The surface this nanobody covers is a corner of a helix-turn-helix domain-containing protein from Bradyrhizobium: the end of one helix, a short loop and the start of the next helix, with charged side chains around the rim. Every structure and binding effect described here is computed, and none is measured.

The target: MDQQKLDRAIGRRLKTLRTQAGMTLNELAGRSGVSRAMIGRVERAQSSATAALLNKLCAALDVTLSDVVALAEKPPERLVRLGG

The starting nanobody: QVKLQESGGGLVQPGGSLRLSCASSVPITSFDSLGWYRQAPGKQRELVAGITSEGSPNYADSVKGRFTISRDDAKNTVFLQMNSLTTEDTAVYYCNAIRDTIDDSDRYWGQGTQVTVSS

Folding the sequences together gives this model.
């Protein structure tokens, strides 16, 4: 798996979970103890998330680490978006 | 200035339908999330439906299967189609948007539109 693709998938999944929970970056930061800047960078795939960071975010979002990682490893069905 | 304006609320009988609209003063493609919340008297404001910039919808369990959120990027408008309404759906409905910045998020609200389901 391309690391950049994995980072994008994890970041996209975390952003979806946060926005579905109705949280801003500041609200997730307050609940997780992870800085707003770091959450933003991880969501945009500008930093790779460590397992420790993911555990904090998952706890705040009330999801499991395996839910985030397992879903992020699934390739998208629409191959046309691989270049985008 | 981001402004959100709801419309389409009103009085409807149980079993009826309404379609809410939320017009944005800026392109809705600039938001990372759009959604509808509602607040009944004496209750906390709750998420009803949301839709991400990628088109992933989310619904509260109490409305799943009856309500549909959609967006029309060309018209800068988000919709909530509400079918099979019950008296429990009576509330003020608010449009909400989230726009992420590099290190923060901004949240925007409309003024609300009343939906009353009464026989």
């Amino acid at each position: 798996m391309d690391q950049q693709k994995l980072d994008r998938a994890i970041g996209r999944r975390l952003k979806t979970l946060r926005t579905q929970a109705g949280m801003t970056l500041n609200e997730l930061a307050g609940r997780s103890g992870v800085s707003r800047a770091m959450i933003g960078r991880v969501e945009r795939a500008q930093s790779s998330a460590t397992a420790a960071l993911l555990n904090k975010l998952c706890a705040a979002l009330d999801v499991t680490l395996s839910d985030v990682v397992a879903l992020a490893e699934k390739p998208p069905e629409r191959l046309v978006r691989l270049g985008g | 200035q981001v402004k959100l304006q709801e419309s389409g609320g009103g009085l409807v009988q149980p079993g009826g339908s309404l379609r809410l609209s939320c017009a944005s003063s800026v392109p809705i493609t600039s938001f990372d999330s759009l959604g509808w919340y509602r607040q009944a008297p004496g209750k906390q404001r709750e998420l009803v439906a949301g839709i991400t910039s990628e088109g992933s919808p989310n619904y509260a369990d109490s409305v799943k299967g009856r309500f549909t959120i959609s967006r029309d990027d060309a018209k800068n408008t988000v919709f909530l189609q509400m079918n099979s309404l019950t008296t429990e759906d009576t509330a003020v409905y608010y449009c909400n948007a989230i726009r992420d910045t590099i290190d923060d998020s901004d949240r925007y609200w409309g003024q609300g539109t009343q939906v009353t389901v009464s026989s």

Numbering runs sequentially along each chain and follows no antibody scheme. At the start, the binder's CDR1 and CDR2 meet target K15, T19 and Q20, while CDR3 lies along target G22 to L25 and reaches R18, E27 and R36. Each round mutates the parent, meaning the best design so far.

What happens to binding when the binder carries S105L in CDR3? It probably deteriorates sharply. The serine rests against target T24 and hydrogen-bonds to the backbone of L25. Leucine is larger and has no hydroxyl to make that bond, and the model finds no reliable placement for the mutant.

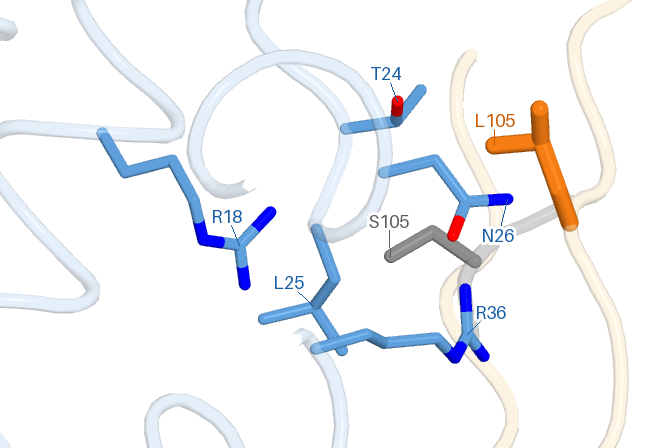
Binder S105L near target T24, L25 and N26, with the old side chain in gray, the new one in orange and target residues in blue. Only one of the repeated predictions is pictured each time, with dashes for its possible hydrogen bonds; only those that persist from model to model count as bonds in the text.

Does S105W hurt or help? It is predicted to hurt badly, again leaving no trustworthy pose. A tryptophan ring is probably hard to fit where serine approaches the target backbone so closely.

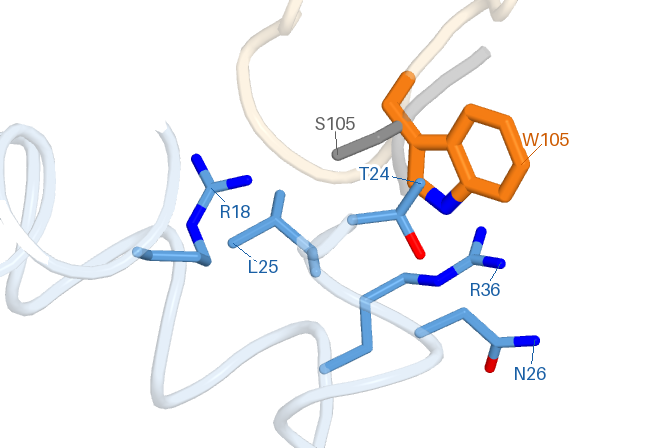
Binder S105W near target T24, L25 and N26.

How does E54Q in CDR2 affect complex formation? It is predicted to make little difference. The glutamate forms a salt bridge with target R12, whereas neutral glutamine finds no lasting partner. That charge pair appears dispensable, and the parent stays.

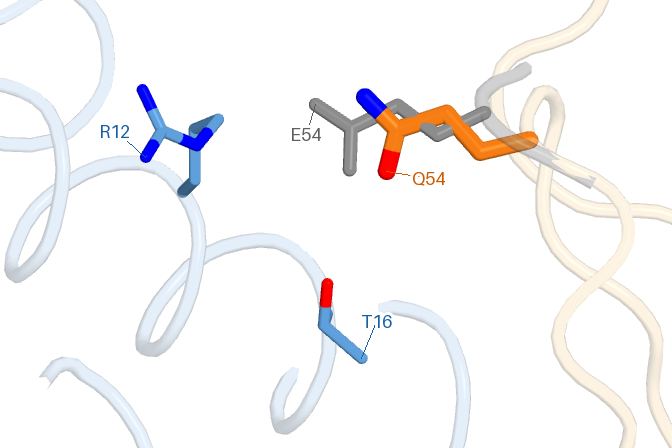
Binder E54Q with target R12 and T16.

What happens with T101W in CDR3? Binding probably stays level. Threonine only grazes target L25, and so does tryptophan, so the added bulk finds nothing to grip. The mutation is not kept.

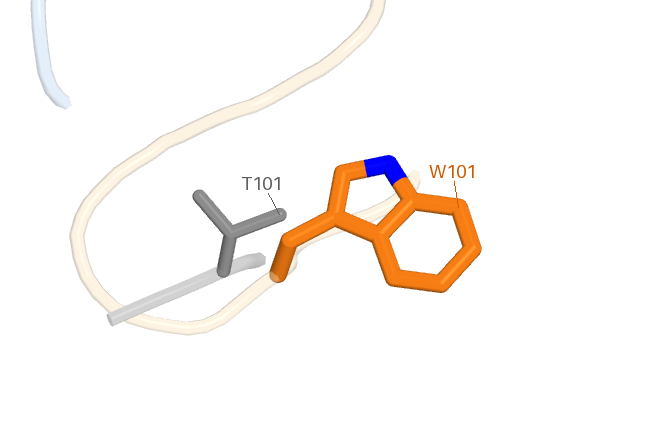
Binder T101W, with no target residue close enough to draw.

Does N58G in CDR2 hurt or help? It is predicted to help. The asparagine leans on target Q20 and hydrogen-bonds to its backbone, while glycine hardly reaches it. However, binder S56 now hydrogen-bonds to Q20, and binder D100 gains packing on T24 and a salt bridge with R36. Removing the side chain may let the whole binder settle differently. This design becomes the parent.

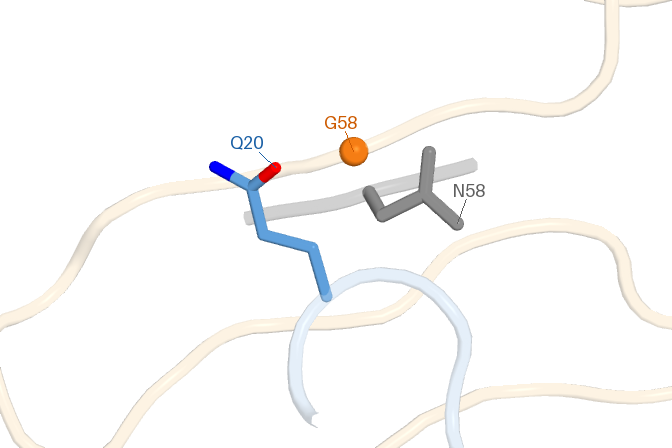
Binder N58G with target Q20.

How does S105A affect complex formation? It is predicted to be strongly disfavoured. In this parent, the serine sits against target T24 and N26 and hydrogen-bonds to R36 and the backbone of N26. Alanine keeps only the T24 contact. Binder D104 gains packing on N26, but D100 loses its hold on T24, the L25 backbone and R36. Since alanine is essentially serine without the hydroxyl, that group seems to organize this part of the interface.

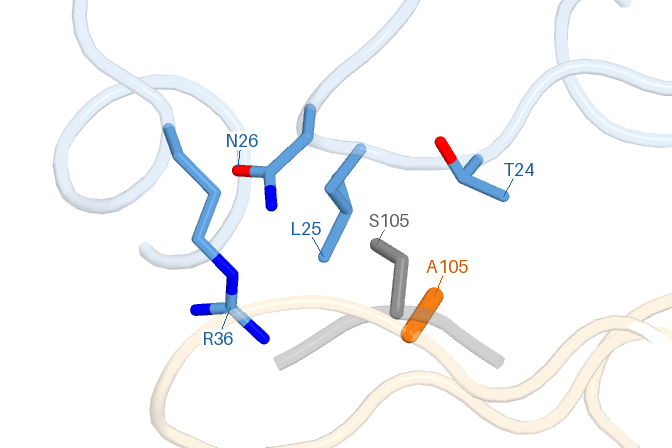
Binder S105A with target T24, N26 and R36.

What happens when CDR2 carries S56Y? Binding probably deteriorates. The serine's hydrogen bond to target Q20 gives way to glancing contact with T16 and Q20. Farther off, binder D100 stops packing on T24 and D104 loses a hydrogen bond to N26, suggesting that the ring disturbs how CDR3 sits.

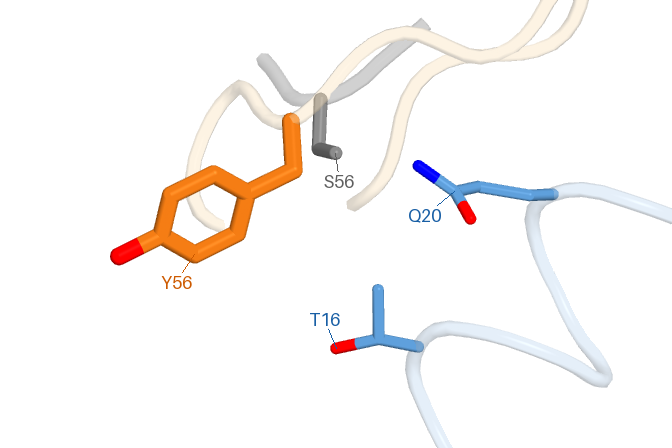
Binder S56Y with target T16 and Q20.

Does D100F in CDR3 hurt or help? It is predicted to hurt severely. The aspartate forms salt bridges with target R18 and R36, packs against T24 and L25, and hydrogen-bonds to the L25 backbone. An uncharged ring cannot replace those polar links, and no convincing complex emerges.

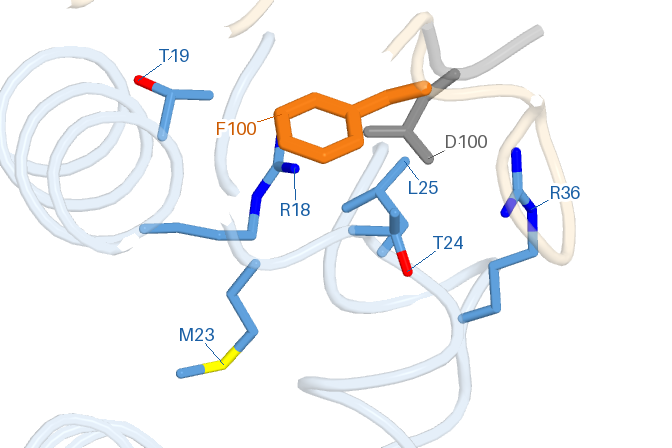
Binder D100F, laid onto the earlier design's pose, with target R18, L25 and R36.

How does D106Y in CDR3 affect complex formation? It is predicted to be favoured. Both aspartate and tyrosine merely brush target T24, so the contacts do not explain the gain. D106Y joins N58G in the parent.

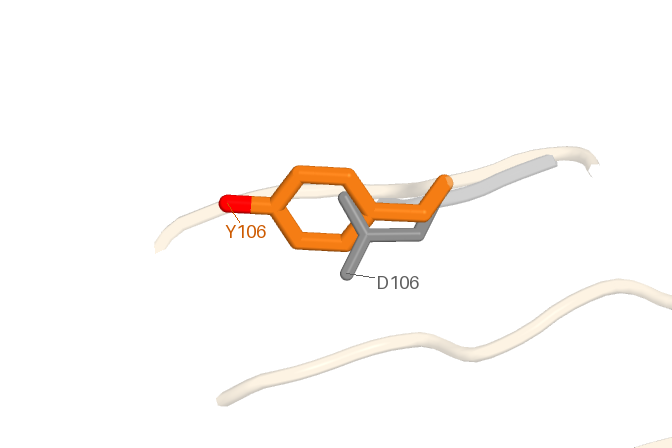
Binder D106Y, with no target residue near enough to show.

What happens with S56L? Binding probably stays about level, and the parent is unchanged. Like tyrosine, leucine gives up the hydrogen bond to target Q20 and only skims T16 and Q20. Binder D32 also loses its salt bridge with K15. Losing the Q20 bond is therefore unlikely to explain the tyrosine result alone, and the accompanying changes in CDR3 may matter more there.

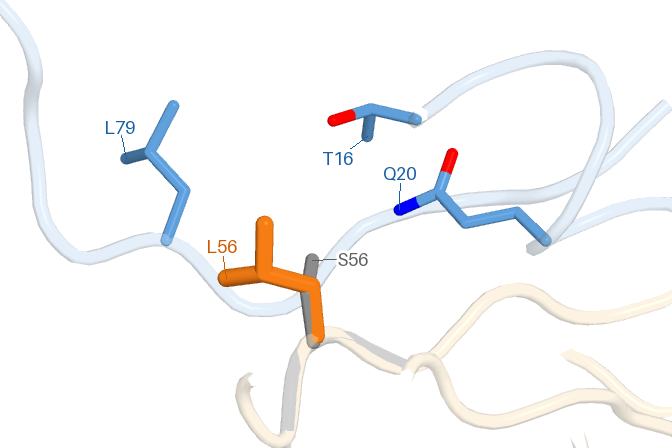
Binder S56L with target T16, Q20 and L79, the old binder laid onto the new pose.

Does S105L hurt or help in the current parent? The prediction is that it hurts greatly. Serine's links to target T24, N26 and R36 give way to no dependable pose, so the mutations gathered elsewhere do not make leucine acceptable here.

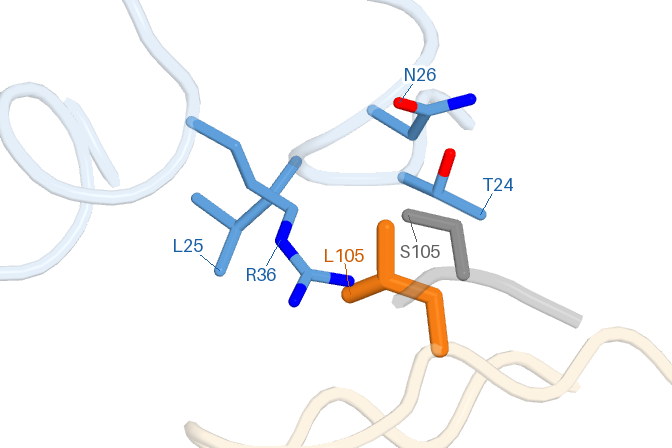
Binder S105L with target T24, N26 and R36.

How does D100G affect complex formation? It is predicted to be heavily disfavoured, and the binder's position becomes uncertain. Glycine adds no bulk, yet it fares as poorly as phenylalanine. What both lack is the carboxylate between target R18 and R36, which is probably what this position needs.

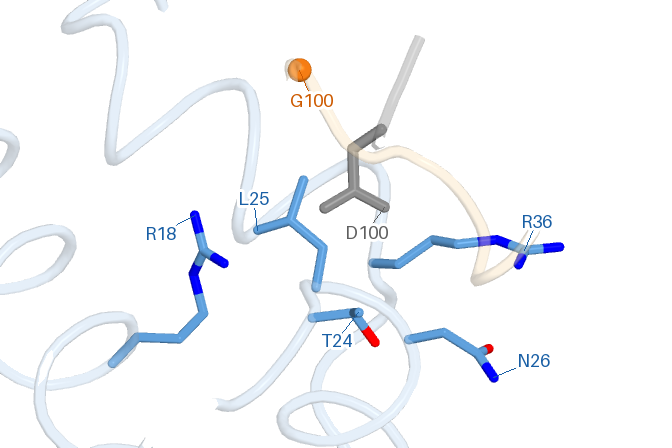
Binder D100G with target R18, L25 and R36.

What happens when CDR2 carries G50K? Binding probably deteriorates steeply. Glycine scarcely touches target Q20, and with lysine the model cannot place the binder with confidence. One possible cause is a positive charge enclosed at the interface without an acidic partner.

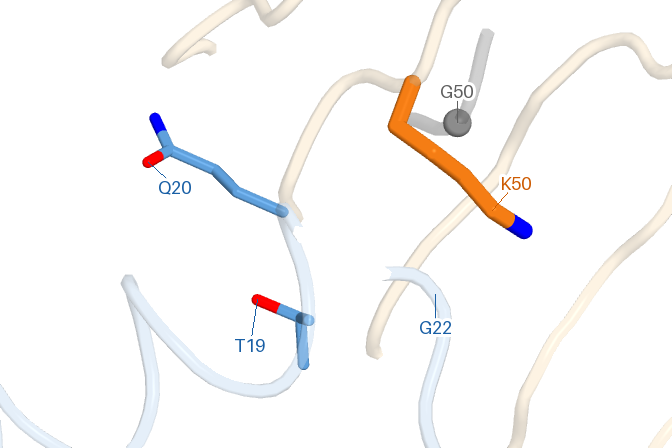
Binder G50K with target T19, Q20 and G22.

Does S105V hurt or help? It is expected to hurt considerably, with no credible pose. Valine is fairly compact, but it cannot make serine's hydrogen bonds to target R36 and the N26 backbone. Every replacement tried here, small or large, lacks that hydroxyl.

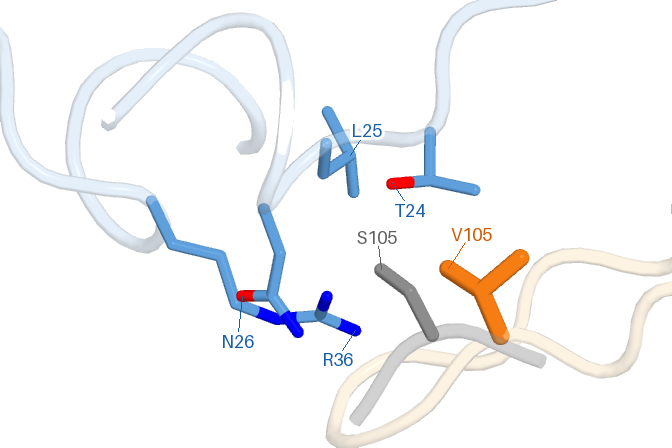
Binder S105V with target T24, N26 and R36.

How does T52A in CDR2 affect complex formation? It is predicted to leave it about the same. Threonine lies against target T16, T19 and Q20, while alanine keeps just a faint touch on T19. A new hydrogen bond from the backbone of binder S56 to Q20 may offset the loss. The parent keeps its threonine.

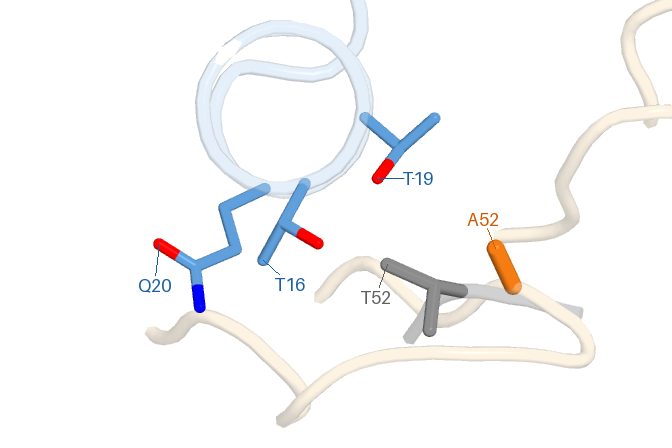
Binder T52A with target T16, T19 and Q20.

What happens with G50F? Binding probably improves. Where glycine hardly meets target Q20, phenylalanine packs against Q20 and G22, and binder I98 gains contact with G22 too. This comes despite binder T52 leaving T16 and S56 losing its hydrogen bond to Q20. Target G22 has no side chain, which may let a flat ring lie close to the loop. There is evidently room here, so lysine's trouble is more likely charge or shape than size. G50F is kept.

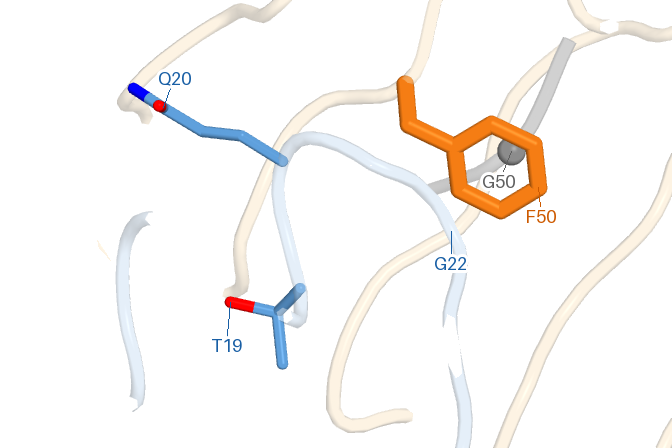
Binder G50F with target T19, Q20 and G22.

The best design combines G50F, N58G and D106Y. It is predicted to bind far better than the starting nanobody, and its interface is modelled with confidence.

Its sequence: QVKLQESGGGLVQPGGSLRLSCASSVPITSFDSLGWYRQAPGKQRELVAFITSEGSPGYADSVKGRFTISRDDAKNTVFLQMNSLTTEDTAVYYCNAIRDTIDDSYRYWGQGTQVTVSS

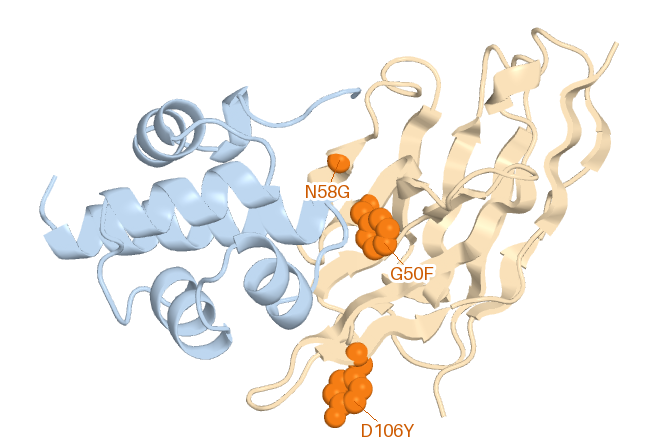
The final complex, with the target in pale blue, the binder in pale orange and the side chains that differ from the start as orange spheres.

The predictions favour a binder that meets target T24 to N26 and the neighbouring arginines with short, polar CDR3 side chains. Binder position 100 wants aspartate, pairing with R18 and R36 and bonding to the L25 backbone. Position 105 wants serine, whose hydroxyl can reach R36 and the N26 backbone. In the final model, binder I98 covers target G22 to T24 and R107 pairs with E27, though neither is tested by mutation.

Around target Q20 and G22, the predictions favour an aromatic ring at binder position 50 and glycine at 58. Tyrosine is preferred at 106 for reasons the contacts leave open, while positions 52, 54 and 101 tolerate the mutations tried. The changes to avoid are lysine at 50, tyrosine at 56 and, above all, losing the carboxylate at 100 or the hydroxyl at 105.